# Nanobody variants against a bacterial toxin-antitoxin toxin

Target, the toxin component of a bacterial toxin-antitoxin system (possibly a single domain of it): MEIHWSDEKNDLLKQKFGFGFERIVIALSEGMLLDDRRHVNIERYAHQRQLVVEIEGYAFIVPYVETERGVFLKTFFPSRKAVRSREQEQTWQ

Starting nanobody, numbered sequentially along the chain rather than by an antibody scheme: QVQLQESGGGLVQAGGSLRLSCAASGNEFAIDPIGWYRQAPGKEREFVAAITASGLTIYADSVKGRFTISRDNAKNTVYLQMNSLKPEDTAVYYCASAKGGYWGQGTQVTVSS

Modelled complex:
């Protein structure tokens, strides 16, 4: 299964967060996948799913679509619900 | 509640192959990542591979190209096909549900030189 993205979008994400989709791939290979779920707005985004990936204690939402060759990552952004589990055992949301 | 049961471990010579199974009971199989982890004596548990309900597969770098994870929804079972086994693959292998924090009891894989 191949993971792809737009190089232009990746450059924008690097400017905003200091890292791009490559860091998402690294986190996945480290076993930091927390969830793989349907997009909340299925009426508008029926073909999209979301990965939830932990990076350095913070959860990131990664919208993606399935393709015949694999998956295409559209963007990522931090999740407010999972960002602060600091002093409790890690929980899945 | 999810129940996970691993099977398929054993002794195999280096270069050989082995197929592990993880049978899940309950509905968690269809909605969450199921993964394999392993722990060798004196070492921390490490991630091996995971598969999601949508069929996305993820591998640790140390096993990529040698191990293949798959799922059979009709049997609620996840498989780990391990090829080109090395002595450093020797460990207790655990099946786990990411969402519930559930673990199986583990199955021993021993790879001899």
């Amino acid at each position: 299964m191949e993971i792809h993205w737009s190089d232009e979008k990746n450059d924008l994400l690097k400017q905003k967060f200091g890292f791009g989709f490559e860091r998402i791939v690294i986190a996945l290979s480290e076993g930091m996948l927390l969830d793989d779920r349907r997009h909340v707005n299925i009426e508008r985004y029926a073909h999209q799913r979301q990965l939830v990936v932990e990076i350095e204690g913070y959860a990131f939402i990664v919208p993606y679509v399935e393709t015949e060759r694999g998956v295409f990552l559209k963007t990522f952004f931090p999740s407010r619900k999972a960002v602060r589990s600091r002093e409790q055992e890690q929980t899945w949301q | 509640q999810v129940q996970l049961q691993e099977s398929g471990g054993g002794l195999v010579q280096a270069g050989g192959s082995l197929r592990l199974s993880c049978a899940a009971s309950g509905n968690e199989f269809a909605i969450d990542p199921i993964g394999w982890y392993r722990q060798a004596p004196g070492k921390e548990r490490e991630f091996v591979a995971a598969i999601t309900a949508s069929g996305l597969t993820i591998y640790a770098d140390s096993v990529k190209g040698r191990f293949t994870i798959s799922r059979d929804n009709a049997k609620n079972t996840v498989y780990l096909q391990m090829n080109s086994l090395k002595p450093e693959d020797t460990a207790v292998y655990y099946c786990a549900s990411a969402k519930g924090g559930y673990w199986g009891q583990g199955t021993q894989v021993t790879v001899s030189s």

All structures and binding outcomes here were computed, and none was measured in an experiment.

## Y59W

The predicted consequence of Y59W for complex formation was essentially nil. Tyr59, in the binder's CDR2, only grazed the target's Ser29, and tryptophan did the same, so one aromatic ring seemed to stand in for another at the edge of the interface. The binder's Tyr37 gained a hydrogen bond to the backbone of target Gly31, without evident benefit. The starting design remained the reference, the best design so far.

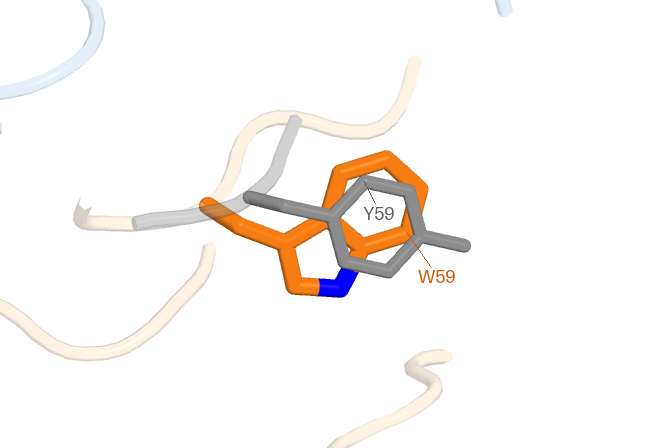
Y59W, with no target residue near enough to draw; close-ups show the old side chain in gray, the new one in orange and target residues in blue. Dashes in these pictures mark polar contacts in a single prediction; the text counts only contacts that most of the models share.

## T52P/I58T

Incorporating T52P/I58T sharply reduced predicted affinity. In the reference, CDR2 residue Thr52 hydrogen-bonded to and packed against Asp36 on a target strand, while the binder's Ile58 lay against Leu28 of a target helix. The variant had no reliable docked structure, so its contacts were unknown. Proline lacks a hydroxyl and threonine offers less hydrophobic surface than isoleucine, so either change could have been costly. Both were dropped.

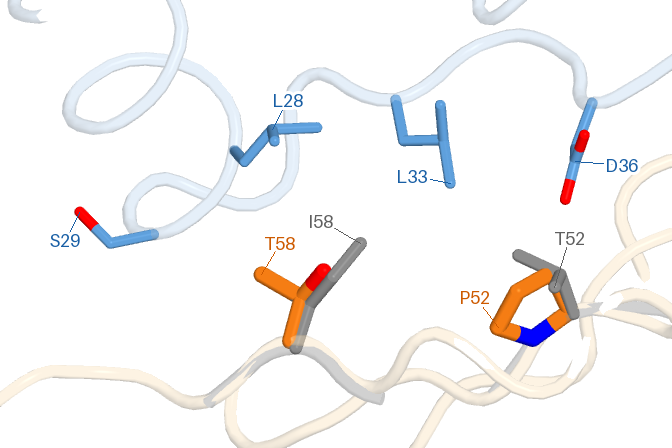
T52P/I58T laid onto the reference pose, with target Leu28, Ser29, Leu33 and Asp36.

## P33S/Y59A

P33S/Y59A left the modelled hold on the target looser than the reference's. Pro33, in the binder's CDR1, had rested against target Leu33 and Asp35, and Tyr59 had brushed Ser29. The variant could not be placed with confidence. Serine may have given up the proline's packing and rigidity, or alanine may have removed support from CDR2, but the pair could not distinguish these possibilities. The reference was kept.

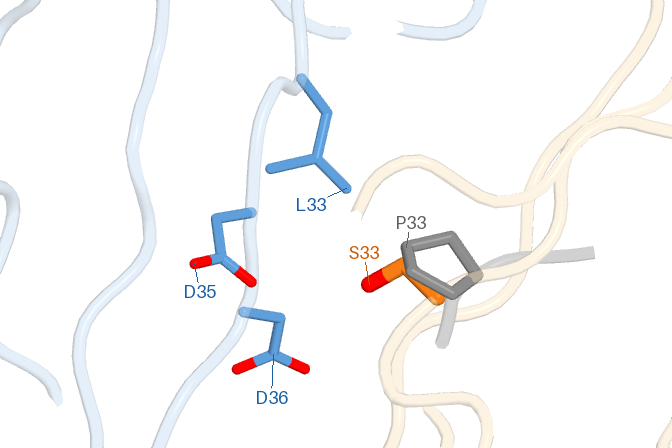
The P33S mutation, with target Leu33, Asp35 and Asp36.

## L56Y/Y59D

In the modelled complex, the L56Y/Y59D variant bound far less favorably than the reference. Leu56 of CDR2 had sat in a hydrophobic patch formed by the target's Met1, Leu51 and Val71. No dependable binding mode emerged for the variant. A longer, more polar tyrosine might have fitted that patch poorly, while aspartate at binder position 59 replaced a ring with a negative charge. Neither mutation was retained.

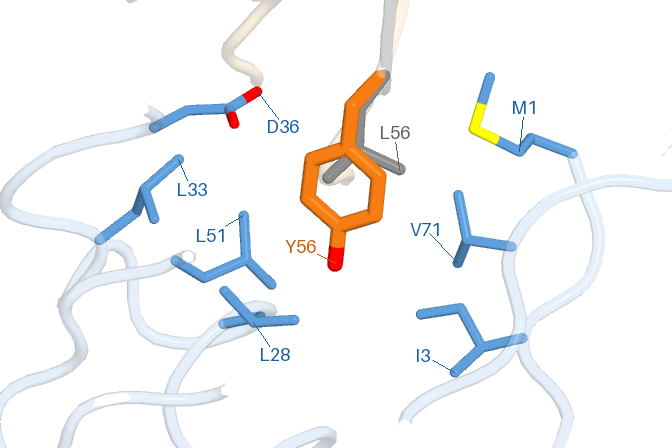
L56Y superimposed on the reference pose, among target residues including Met1, Leu51 and Val71.

## T52K/I58V

T52K/I58V was predicted to be strongly unfavorable for binding. It altered the binder's contacts with target Asp36 and Leu28, and the variant's position on the target was uncertain. Lysine could in principle pair with an aspartate, but its long chain probably could not reproduce the close fit of Thr52. Valine also shortened the side chain facing Leu28. The starting design stayed in place.

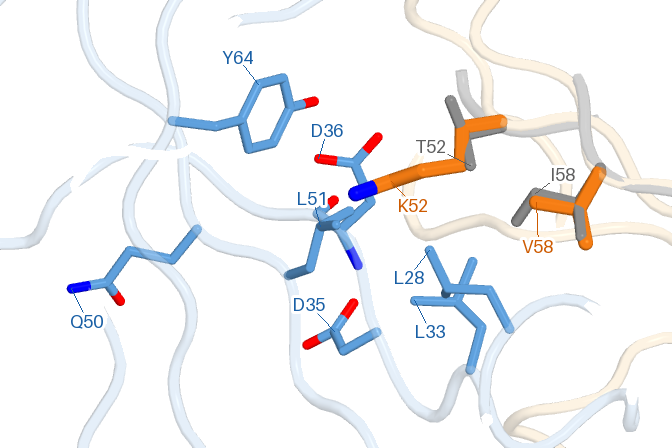
T52K/I58V laid onto the reference pose, with target residues including Leu28, Asp35 and Asp36.

## Y59N/K99V

For Y59N/K99V, the computed effect on complex formation was a large loss. The binder's Tyr59 had only skimmed target Ser29, and Lys99 in CDR3 had made no lasting contact. With no trustworthy structure for the variant, the contacts did not explain a loss this size. Removing the aromatic ring or the positive charge may have mattered indirectly. The pair was discarded.

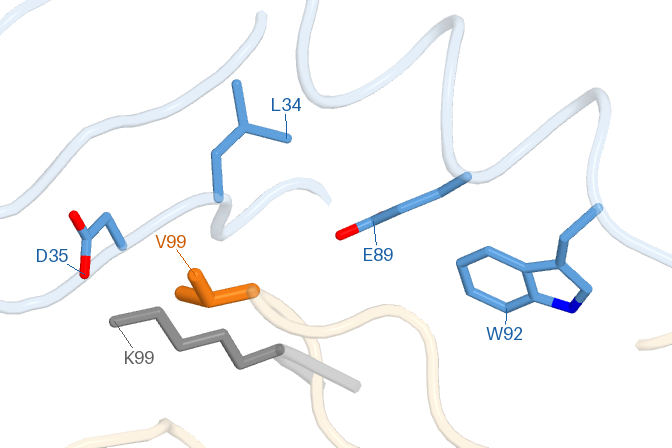
The K99V mutation, with target Leu34, Asp35, Glu89 and Trp92.

## P33N/G101D

Introducing P33N/G101D boosted predicted affinity. Where the binder's Pro33 had packed against target Leu33 and Asp35, Asn33 hydrogen-bonded to Asp35 and packed against Asp36. An amide can donate a hydrogen bond to a carboxylate, which proline cannot, and this plausibly suited the acidic strand. Binder position 101, in CDR3, made no persistent contact as either glycine or aspartate. The nanobody also shifted on the target, however, and neither mutation could be credited alone. This variant became the reference.

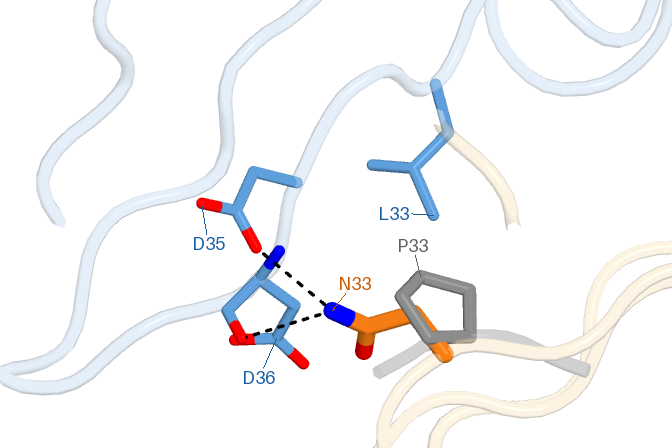
The P33N mutation, with target Leu33, Asp35 and Asp36.

## I58W

I58W loosened the binder's predicted grip relative to the new reference. Ile58 had touched the target's Leu28, whereas Trp58 also reached Met1, Ile3 and Leu51, and the binder's Leu56 picked up target Tyr64. The wider contact did not account for the loss. The bulky indole may have fitted only by nudging CDR2 out of its preferred position. Isoleucine was kept.

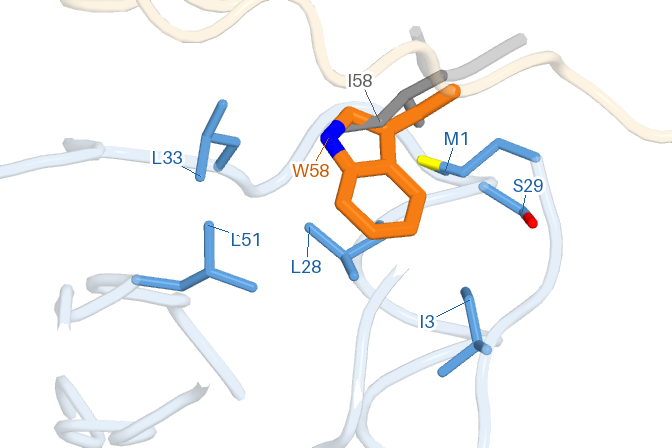
I58W, with target residues including Met1, Ile3, Leu28 and Leu51.

## G55L/K99Y

The G55L/K99Y variant was computed to bind much less favorably than the reference. In the shifted pose, the binder's Lys99 had packed against target Asp35, formed a salt bridge with it and made a backbone hydrogen bond to Ser85. Tyr99 lost these and lay against target Glu89 instead. In CDR2, Gly55 had grazed target Met1, while Leu55 found no steady partner. The missing salt bridge was a likely cause, although replacing glycine may also have strained the loop. Neither change was carried forward.

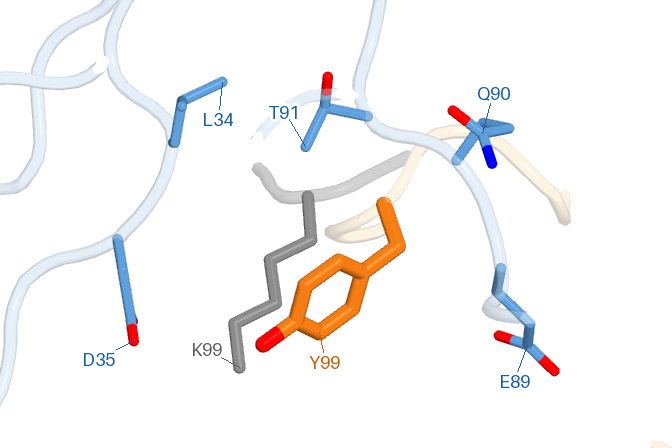
The K99Y mutation, with target residues including Leu34, Asp35 and Glu89.

## T52N/L56A

T52N/L56A was highly unfavorable for predicted binding. In the reference, the binder's Thr52 held target Asp36 and Leu56 packed against Met1. The variant did not settle into a credible pose. Asparagine kept a hydrogen-bond donor but changed its reach and shape, and alanine removed most of a hydrophobic side chain, so both were possible causes. The reference was unchanged.

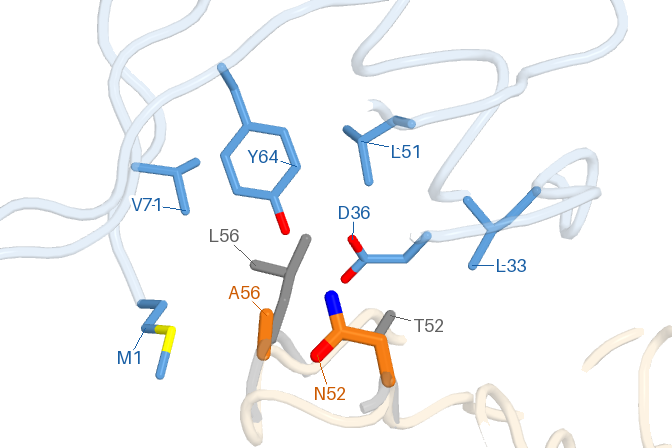
T52N/L56A superimposed on the reference pose, with target residues including Met1, Asp36, Leu51 and Val71.

## S54R

The modelled consequence of S54R was a loss in binding. Ser54 of CDR2 had hydrogen-bonded to the target's Asp36 and Tyr64 and packed against Arg49. Arg54 gave up the hydrogen bonds and formed a salt bridge with target Glu66, but it also pressed its positive charge against Arg49. The new ion pair apparently could not repay both the repulsion and the loss of a well-placed hydroxyl. Serine was retained.

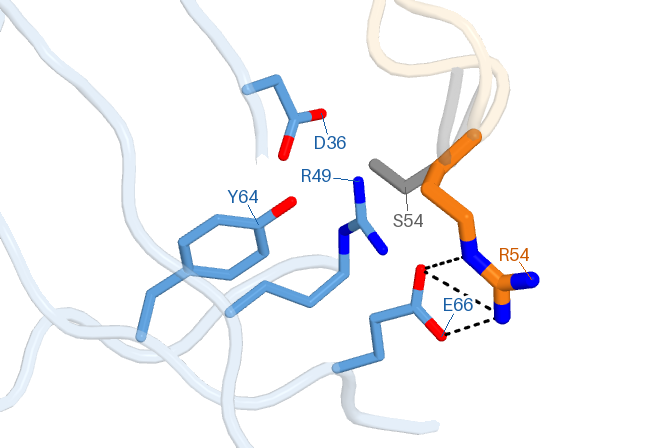
S54R, with target Asp36, Arg49, Tyr64 and Glu66.

## G100Q

Adding G100Q raised predicted affinity. Gly100 in CDR3 had no stable contact, while Gln100 lightly touched Arg86 in a target loop. Glutamine offered a neutral, polar side chain long enough to reach that residue. So faint a contact explained the gain only in part, and replacing a flexible glycine may also have steadied CDR3. The mutation joined P33N/G101D in the reference.

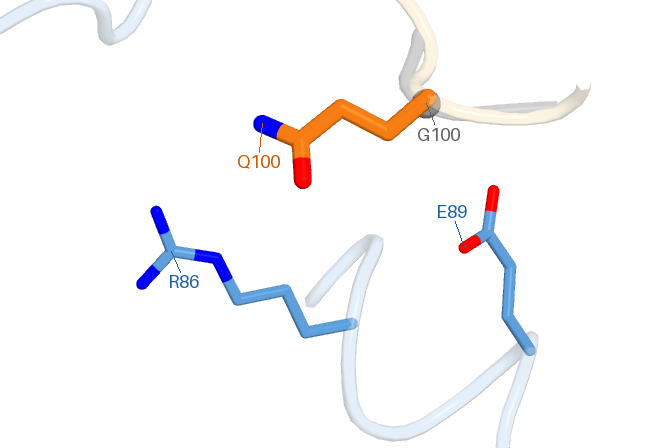
G100Q, with target Arg86 and Glu89.

## Y59V

Y59V left the computed hold on the target weaker than the reference's. Valine grazed target Ser29 just as tyrosine had, but the binder's Lys99 no longer packed against target Asp35, suggesting an indirect effect. Tryptophan had been tolerated here, while every variant lacking the ring scored as a loss, although the others carried second mutations. A large aromatic residue may therefore have helped position the binder's contact surface. Tyr59 stayed.

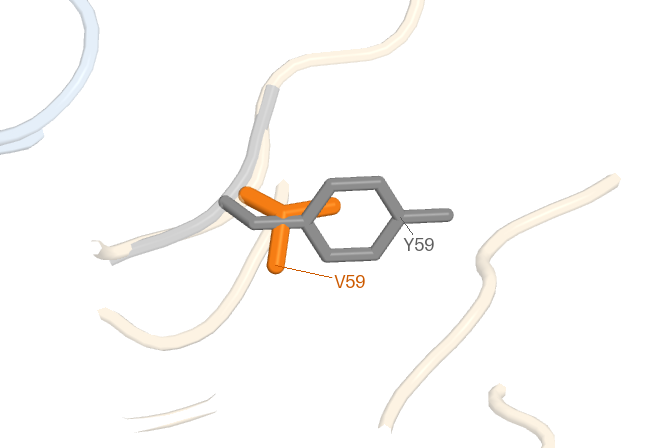
Y59V, with no target residue close enough to be shown.

## T52N

In the predictions, T52N alone bound far less favorably than the reference. The binder's Thr52 had provided a hydrogen bond and packing to target Asp36, and with asparagine no convincing complex was found. This mutation was thus enough for a large loss without L56A. Polarity alone seemed insufficient at a site that probably depended on threonine's short, branched shape. The variant was set aside.

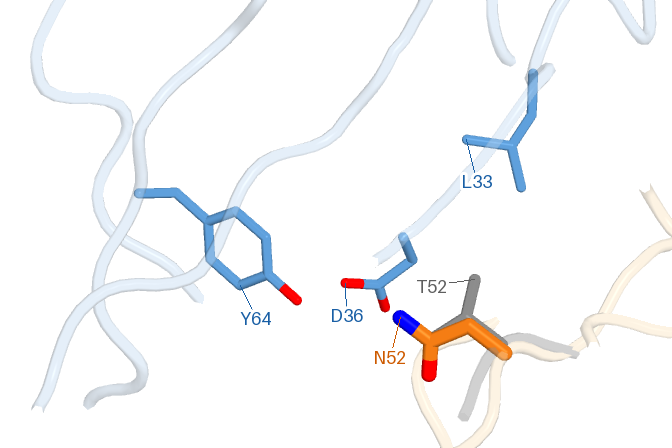
T52N laid onto the reference pose, with target Leu33, Asp36 and Tyr64.

## T52R

T52R was predicted to be very unfavorable for binding. Arginine replaced the threonine that held target Asp36, and the docking was again too uncertain to assign new contacts. Despite its complementary charge, arginine was probably too long for the space. As with proline, lysine and asparagine, the result suggested a need for threonine's particular geometry. The reference kept Thr52.

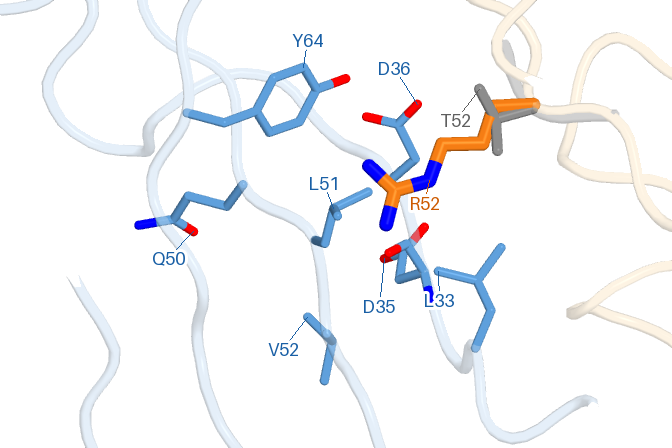
T52R superimposed on the reference pose, with target residues including Leu33, Asp35, Asp36 and Tyr64.

## I58F/K99R

The predicted consequence of I58F/K99R for complex formation was a gain. The binder's Phe58 kept the contact that isoleucine had made with target Leu28 and added Met1, while Leu56 gained packing against target Tyr64 and Val71. In this reference, Lys99 had simply packed against target Asp35. Arg99 formed a salt bridge with Asp35, packed against Leu34 and hydrogen-bonded to its backbone.

Phenylalanine may have filled the hydrophobic patch without tryptophan's excess bulk, and arginine's broad guanidinium group could serve a carboxylate and a backbone carbonyl at once. Neither mutation was tested alone, so their shares were unknown. Both were carried forward.

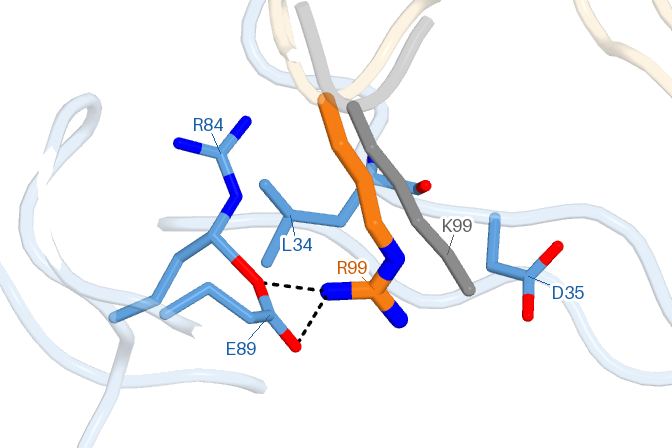
The K99R mutation, with target Leu34, Asp35, Arg84 and Glu89.

## P33N/I58F/K99R/G100Q/G101D

The best design overall combined these mutations. Its predicted binding was far better than that of the starting nanobody, and its interface was modelled with confidence.

Final sequence: QVQLQESGGGLVQAGGSLRLSCAASGNEFAIDNIGWYRQAPGKEREFVAAITASGLTFYADSVKGRFTISRDNAKNTVYLQMNSLKPEDTAVYYCASARQDYWGQGTQVTVSS

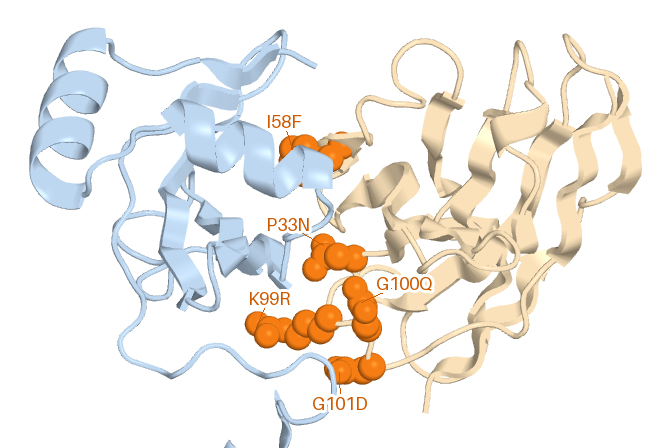
The whole final complex, with the target in pale blue, the binder in pale orange and side chains that differ from the start as orange spheres.

## What the predictions favored against this target

The predictions favored precisely placed hydrogen-bond donors along the target's acidic strand. Target Asp36 was held by the binder's Thr52 and Ser54, with the serine also bonding to target Tyr64. Target Asp35 was met by a neutral amide, Asn33, and a positive side chain, Arg99, which also engaged the Leu34 backbone. Both arrived in paired mutations, so their individual value remained an inference.

Nearby, the models favored hydrophobic side chains of moderate size: binder Leu56 against target Met1, Tyr64 and Val71, and Phe58 against Met1 and Leu28. Framework Phe47, which was never varied, covered target Ser29, Glu30 and Gly31. Glutamine was preferred to glycine at binder position 100, where it packed against target Arg86 in the final model. An aromatic ring was preferred at binder position 59, while Asp101 had no established role.

The predictions argued most strongly against replacing the binder's Thr52, even with a polar or positive residue. They also disfavored arginine at 54 beside target Arg49, tryptophan at 58 and valine at 59. Variants that changed Leu56 or removed the positive charge at 99 fared poorly too, though always alongside another mutation.